# Editing a minibinder against a Parabacteroides DUF721 domain-containing protein

Target sequence: MRRTNVQPIGEILRDFFEDNPEIYEKIMEVRIERTWPKILGPMAQQYTSLMYVRDRILYVYMKSAVLRTELLYCKDKLRDSINKELGSGYLFDLVIR

Starting binder, 64 residues: MSDEEIAKIAIELLIKLAKEHRSHSEKIQKKSPSLERVKKEGKEIDPKLFKEALEVIYELYEEQ

Predicted structure:
Amino acid sequence: MRRTNVQPIGEILRDFFEDNPEIYEKIMEVRIERTWPKILGPMAQQYTSLMYVRDRILYVYMKSAVLRTELLYCKDKLRDSINKELGSGYLFDLVIR
Amino acid sequence: MSDEEIAKIAIELLIKLAKEHRSHSEKIQKKSPSLERVKKEGKEIDPKLFKEALEVIYELYEEQ
Repeated sequence: MRRTNVQPIGEILRDFFEDNPEIYEKIMEVRIERTWPKILGPMAQQYTSLMYVRDRILYVYMKSAVLRTELLYCKDKLRDSINKELGSGYLFDLVIR
Repeated sequence: MSDEEIAKIAIELLIKLAKEHRSHSEKIQKKSPSLERVKKEGKEIDPKLFKEALEVIYELYEEQ
């Protein structure tokens, strides 16, 4: 009845993330970094000076005042696009500076 | 927690999975031959492998 030769890796990894929430947060940050140019186009990295995630909020610092203003205007749409690419509602908000 | 501490914990998890299960060891080796080299030496923390280790862990998680 029971299979004894394979541990449920999903259970191991879920426990790992529960024990190490900062690692899960860093993983989401890396995934967002990879999604950023897909949403904003190939020049996104050129105009982004800093990006990090804390407490499910994405902090983004832009080198261009024009781009910053445009992103602020569509902040909620941008958050929803990122969450769609992540496959979950992970981000609560964006802080664009 | 520093990136180096995160990398150490992630690499230790992957080593544990590889030692406990042949299927996990083969999968980890296929996804990251560079991590296998670091595991073998056990001395070097390479920041370039940090994101690679996180990616392998997440890919294993996603396959659930």

The site is a mostly helical stretch of the target. It offers nonpolar side chains, including I9, I12, L13, F16, F17, I23 and I27, alongside charged K26, R31, E33 and R34. The binder has three helices and meets the site mainly through the first and third. All structures and outcomes here are predictions from modeled target-binder complexes, with nothing measured.

## Trial 1: I6K and S23E

Binder I6 rests against target I23 and K26, while S23 has no lasting target contact. What happens when both become charged?

The pair is predicted to be damaging, and the start remains the running best. No reliable binding arrangement emerges. Lysine might repel target K26, but the edits cannot be separated.

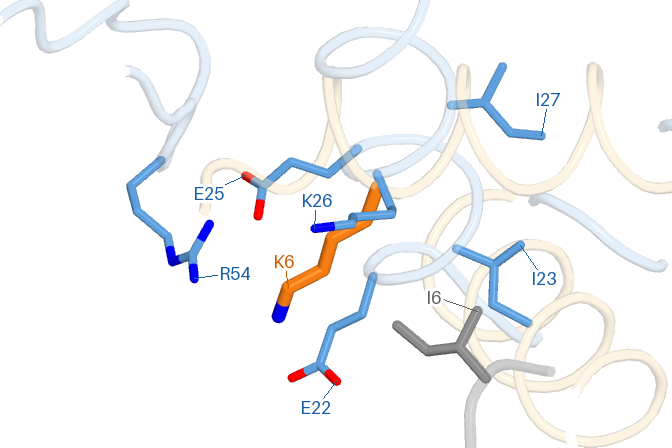
I6K overlaid on the earlier pose near target I23 and K26, with the old side chain gray, the new orange and target residues blue. In every panel, a dashed line is a polar contact in that particular model; the description keeps to bonds found in a majority of the models.

## Trial 2: L17I and H21V

Binder L17 touches target I12, and loop residue H21 touches target V6. How do two beta-branched replacements, which fork next to the backbone, fare?

The predicted effect is negative, so neither is kept. The binder's placement is uncertain, leaving the cause unclear.

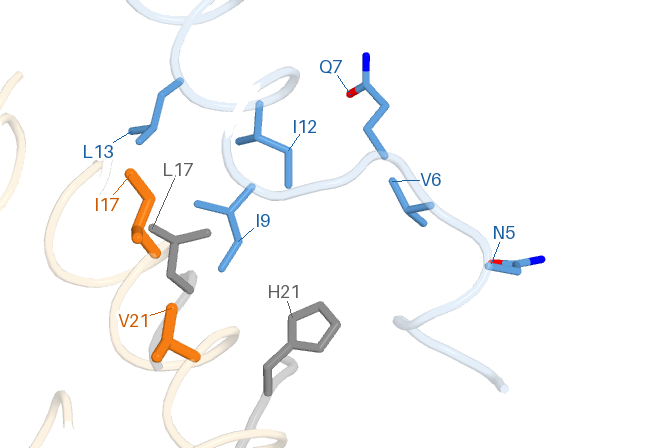
L17I and H21V near target V6, Q7, I9 and I12.

## Trial 3: I9Q

Binder I9, in the first helix, lies against target F16 and I23. Does glutamine suit this spot?

I9Q is predicted to be damaging and is dropped. Its contacts are unresolved, but a polar amide may sit poorly against these hydrophobic partners.

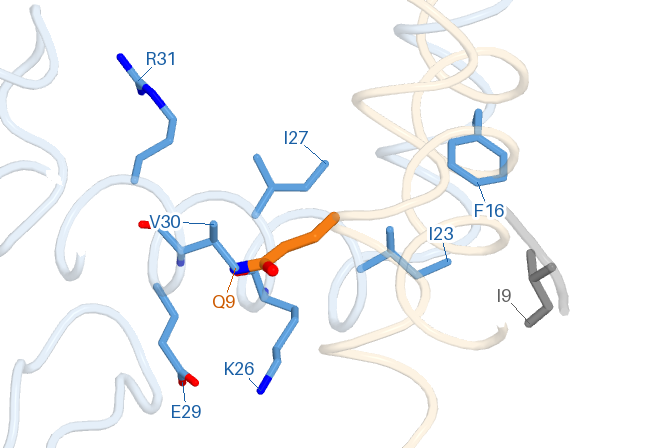
I9Q overlaid on the earlier pose near target F16 and I23.

## Trial 4: H21V

What does replacing binder H21, beside target V6, do on its own?

The predicted effect is negative, and histidine stays. With no dependable pose, one can only infer that valine lacks the reach or polarity this loop position needs.

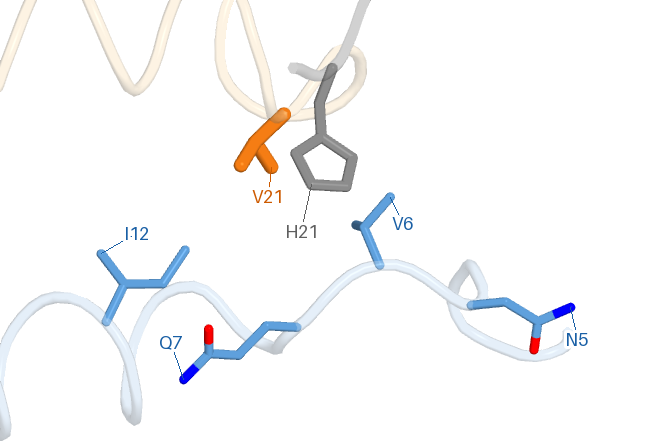
H21V near target V6 and Q7.

## Trial 5: D3P

Binder D3, early in the first helix, forms a salt bridge with target K26. Can proline take its place?

Proline is predicted to be damaging and is discarded. The complex is poorly defined, though losing the charge pair is a plausible cause.

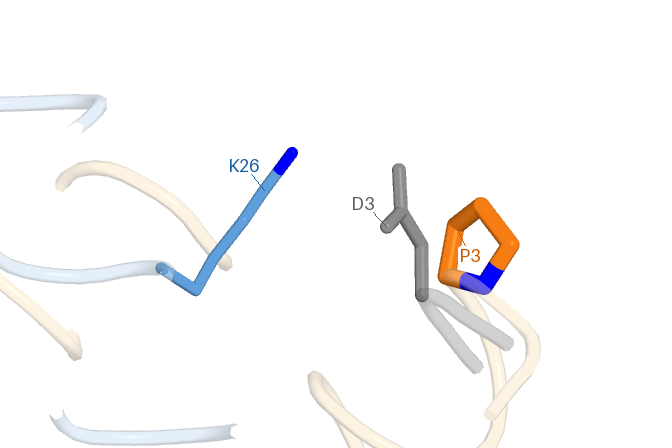
D3P beside target K26.

## Trial 6: K51P and Q64F

Binder K51 touches target V30 and pairs with E33; the binder's terminal Q64 meets target I9 and G10. What follows from changing both?

Together they are predicted to be damaging, and neither carries forward. No clear pose results. Proline removes a charge and may disrupt the third helix, but Q64F could also contribute.

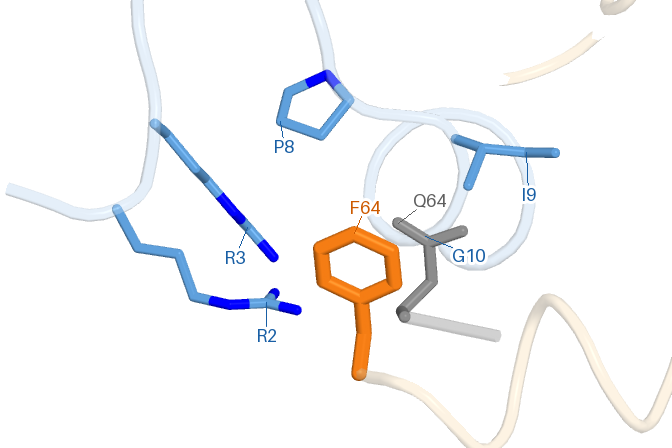
Q64F near target P8, I9 and G10.

## Trial 7: Y58L

Binder Y58, in the third helix, contacts target I27 and R31, hydrogen bonding to the latter. How does leucine compare?

Its predicted effect is negative, so tyrosine remains. The variant cannot be placed reliably; the smaller side chain probably covers too little of this surface.

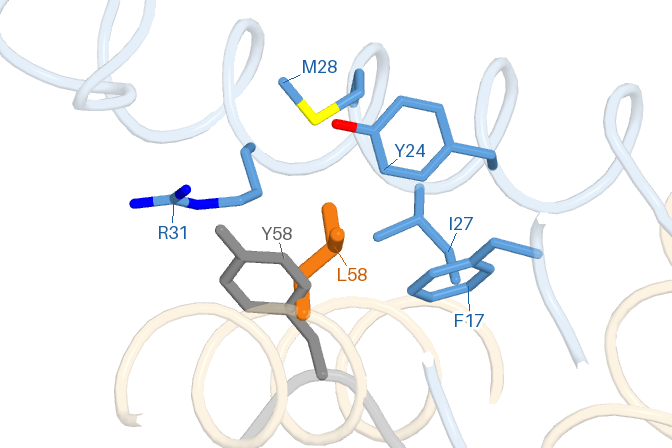
Y58L among target F17, Y24, I27, M28 and R31.

## Trial 8: I9K

What if binder I9, against target F16 and I23, becomes lysine?

I9K is predicted to be advantageous and gives a new running best. K9 keeps both contacts and adds a hydrogen bond to target N20. Its hydrocarbon stem, longer than glutamine's, likely preserves packing while the amine reaches a polar partner. Elsewhere, binder M1 meets target I23, binder L17 meets target I9, and binder H21 hydrogen bonds to the backbone of target Q7.

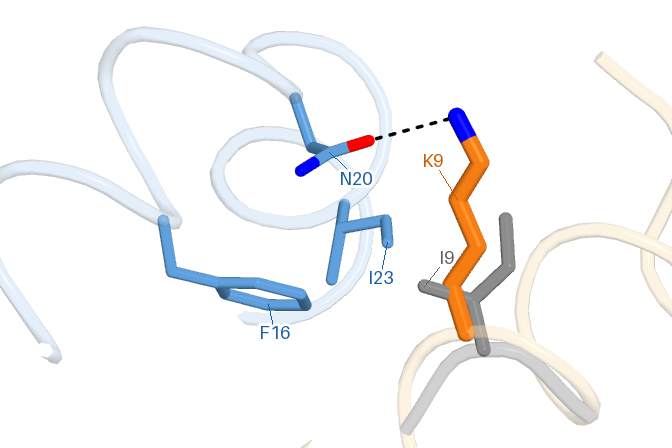
I9K beside target F16, N20 and I23.

## Trial 9: L13D and I57F

Binder L13 leans on target F16, and binder I57 on target F17. How do aspartate and phenylalanine fare beside these rings?

The predicted effect is strongly negative, and both are dropped. The pose is uncertain. Burying a charge or crowding in a ring could each be responsible.

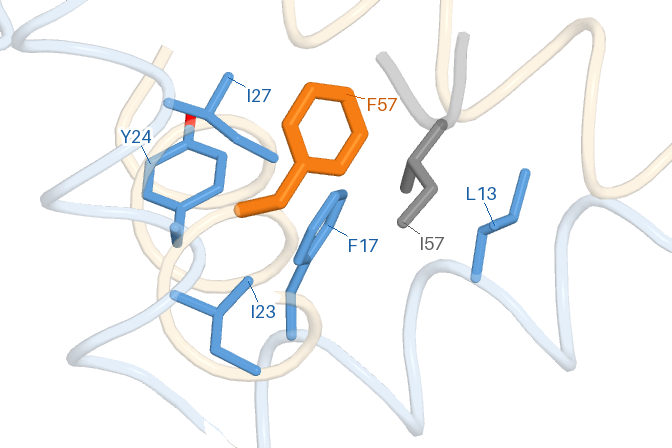
I57F overlaid on the earlier pose near target L13, F17 and I27.

## Trial 10: L54Y

Binder L54, in the third helix, nestles against target K26 and I27. What does tyrosine do here?

It is predicted to be severely damaging, so leucine stays. No trustworthy arrangement appears, perhaps because the ring is too bulky to fit between the helices.

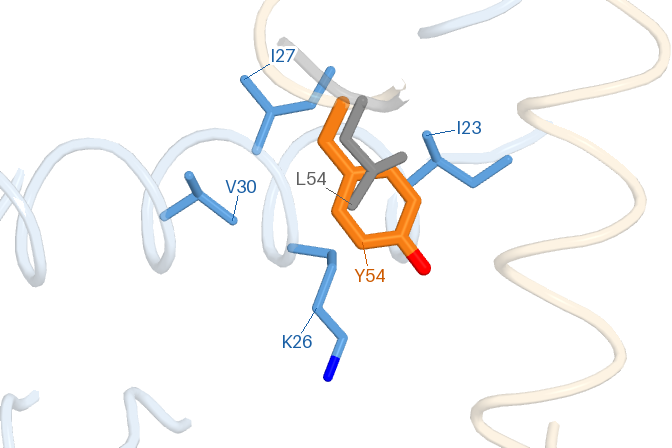
L54Y near target K26, I27 and V30.

## Trial 11: L13I

Binder L13, in the first helix, touches target F16. Does moving its branch point matter?

The predicted effect is positive, and L13I joins the running best. I13 reaches target I12 as well as F16, while binder L17 gains target L13. Isoleucine's shape seems to match this hydrophobic patch more closely.

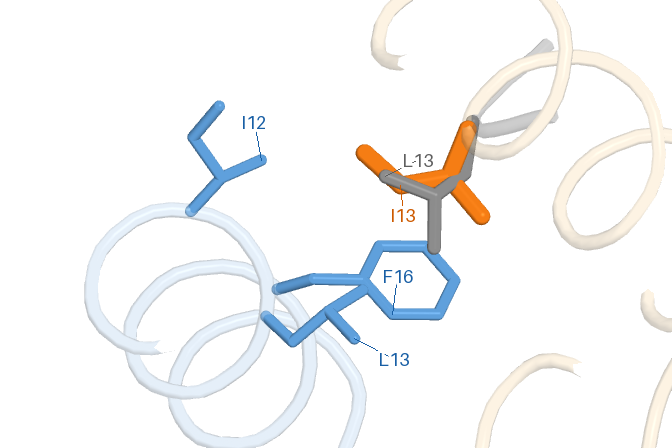
L13I against target I12, L13 and F16.

## Trial 12: L54I

How does the same swap fare at binder L54, against target K26 and I27?

Here it is predicted to be highly damaging and is rejected. The binder has no settled placement. Since size and hydrophobicity barely change, side-chain shape or leucine's greater helix preference probably matters.

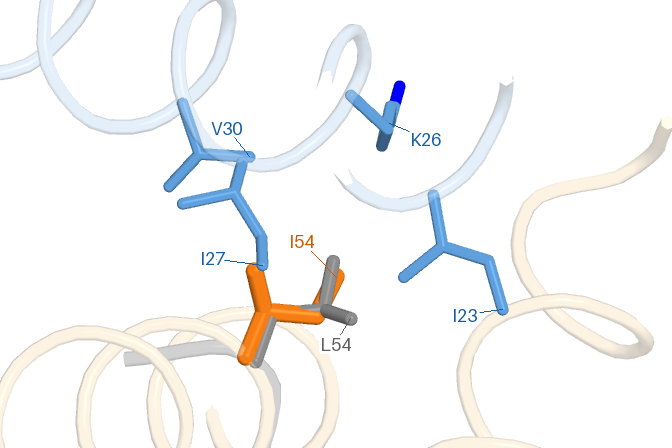
L54I near target K26, I27 and V30.

## Trial 13: L60Y

Binder L60, in the third helix, only grazes target L13 in the running best. What comes of a larger tyrosine?

The predicted effect is sharply negative, and L60 is retained. There are no reliable contacts to explain this; leucine might support the binder's own fold.

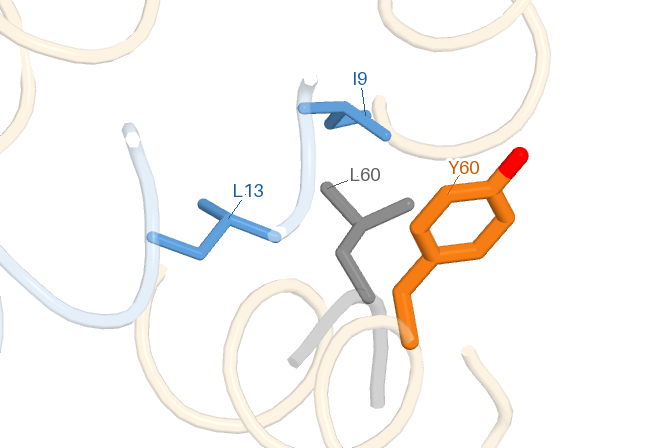
L60Y near target I9 and L13.

## Trial 14: Y58W

Binder Y58 now touches target I27, M28 and R31, still hydrogen bonding to R31. How does tryptophan compare?

Y58W is predicted to be advantageous and carries forward. W58 loses the hydrogen bond but keeps those neighbors and adds target F17 and Y24. Taken with Y58L, this suggests that broad aromatic coverage matters more than the hydroxyl.

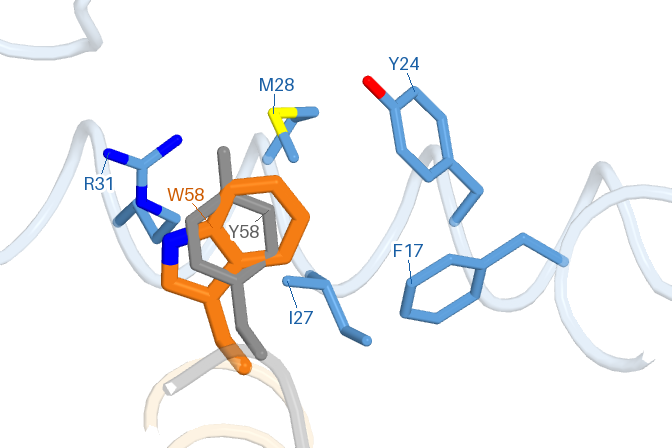
Y58W among target F17, Y24, I27, M28 and R31.

## Trial 15: I13M and L54V

Binder I13 contacts target I12 and F16, and binder L54 contacts target K26 and I27. What if the first lengthens and the second shortens?

The combination is predicted to be very damaging and is set aside. M13 adds target L13, while V54 trades target K26 for V30. Among other shifts, binder K9 loses target F16 and binder L17 loses target L13. The helices may seat differently, though neither edit can be blamed alone.

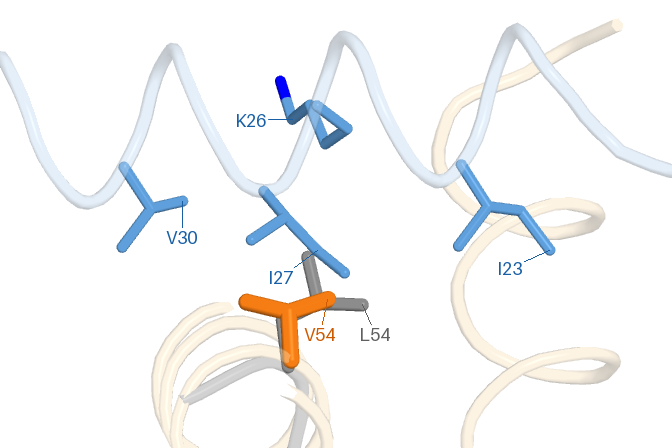
L54V near target K26, I27 and V30.

## Trial 16: L54I

With W58 in place, binder L54 still meets target K26 and I27. What does isoleucine do in this setting?

The predicted effect is again strongly negative, leaving the running best unchanged. Like valine, I54 touches target I27 and V30 but misses K26, and binder E55 loses target V30. Leucine's more distant branch may be what lets it lie along K26.

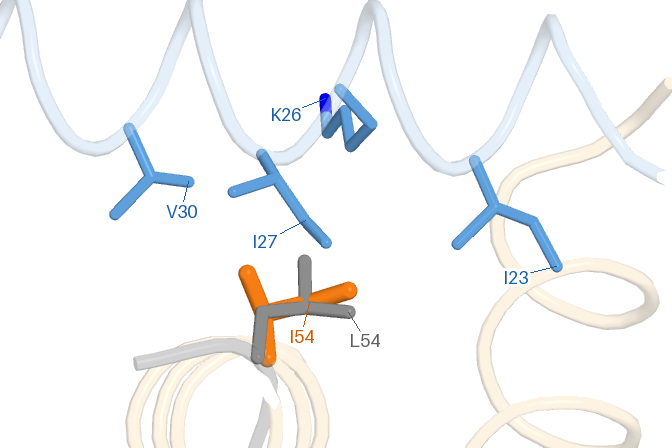
L54I beside target I23, K26, I27 and V30.

## Trial 17: K9I and I57L

Binder K9 touches target F16 and I23 and hydrogen bonds to N20; binder I57 meets target F17. How do these two aliphatic replacements fare?

They are predicted to be severely damaging, and neither is kept. Binder I9 retains the packing without the hydrogen bond, while L57 leaves target F17 and only brushes L13, F16 and I27. Binder H21 also loses target Q7 and P8. Both edits may contribute.

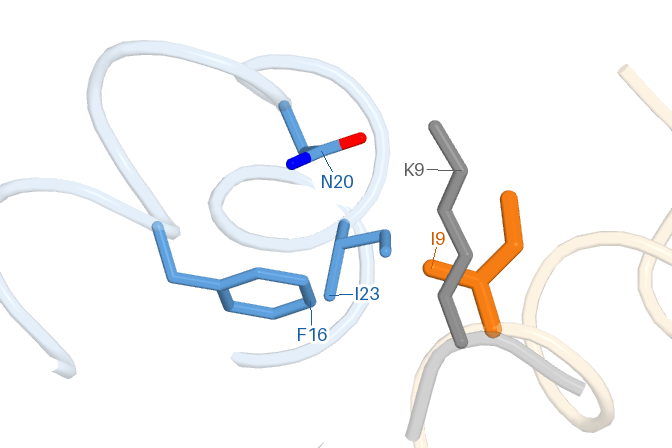
K9I near target F16, N20 and I23.

## Trial 18: L17I and E55M

Binder L17 touches target I9, I12 and L13. Binder E55 touches target V30 and forms a salt bridge with R34. What does editing both bring?

The pair is predicted to be advantageous and enters the running best. I17 keeps the same partners, while M55 gives up the salt bridge and lies across target I27, V30 and R31. Added nonpolar packing may outweigh the lost charge pair, but neither edit is tested alone.

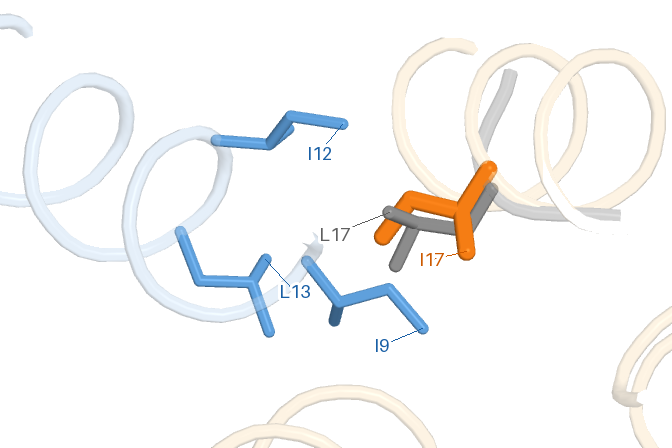
L17I against target I9, I12 and L13.

## Trial 19: K9I

Binder K9 still contacts target F16, I23 and N20. What does isoleucine do without an accompanying edit?

The predicted effect is negative, so lysine stays. Binder I9 keeps target F16 and I23 but cannot hydrogen bond to N20, and binder M1 loses target I23. This supports a role for lysine's polar tip.

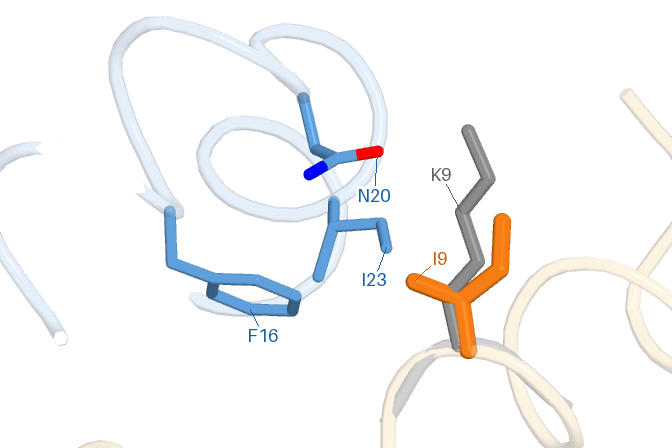
K9I beside target F16, N20 and I23.

## The design with I9K, L13I, L17I, E55M and Y58W

The overall best comes from trial 18: MSDEEIAKKAIEILIKIAKEHRSHSEKIQKKSPSLERVKKEGKEIDPKLFKEALMVIWELYEEQ

Together, its edits are predicted to be highly advantageous over the start, and its interface is modeled with confidence.

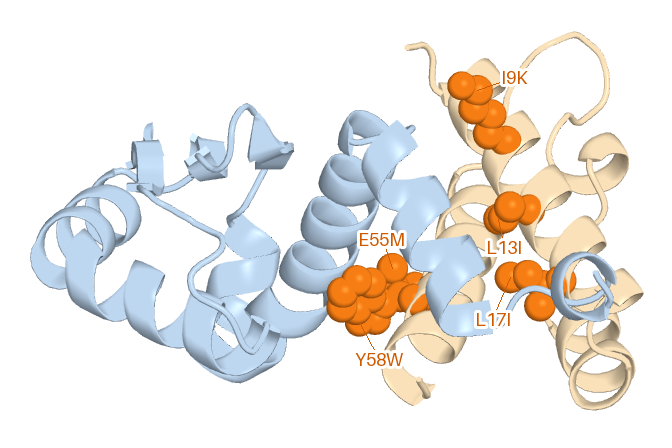
The final complex, with the target pale blue, the binder pale orange and side chains that differ from the start as orange spheres.

## What this target wants

Along the binder's first helix, the predictions favor hydrophobic packing with a polar edge. Lysine at position 9 covers target F16 and I23 while reaching N20, and isoleucines at 13 and 17 together cover target I9, I12, L13 and F16. In the following loop, histidine at 21 hydrogen bonds to the backbone of target Q7.

Along the third helix, they favor leucine at 54 against target K26 and I27, and a large aromatic at 58 spanning target F17, Y24, I27, M28 and R31. Binder M55, I57 and Y61 extend this nonpolar face, while binder K51, E52 and E62 pair with target E33, R34 and R31, respectively.

The predictions argue against tyrosine or beta branching at binder position 54, tyrosine at 60, leucine at 58, valine at 21, glutamine at 9 and proline at 3. Shape deserves as much attention as hydrophobicity: the same leucine-to-isoleucine edit is favored at 13 and strongly disfavored at 54.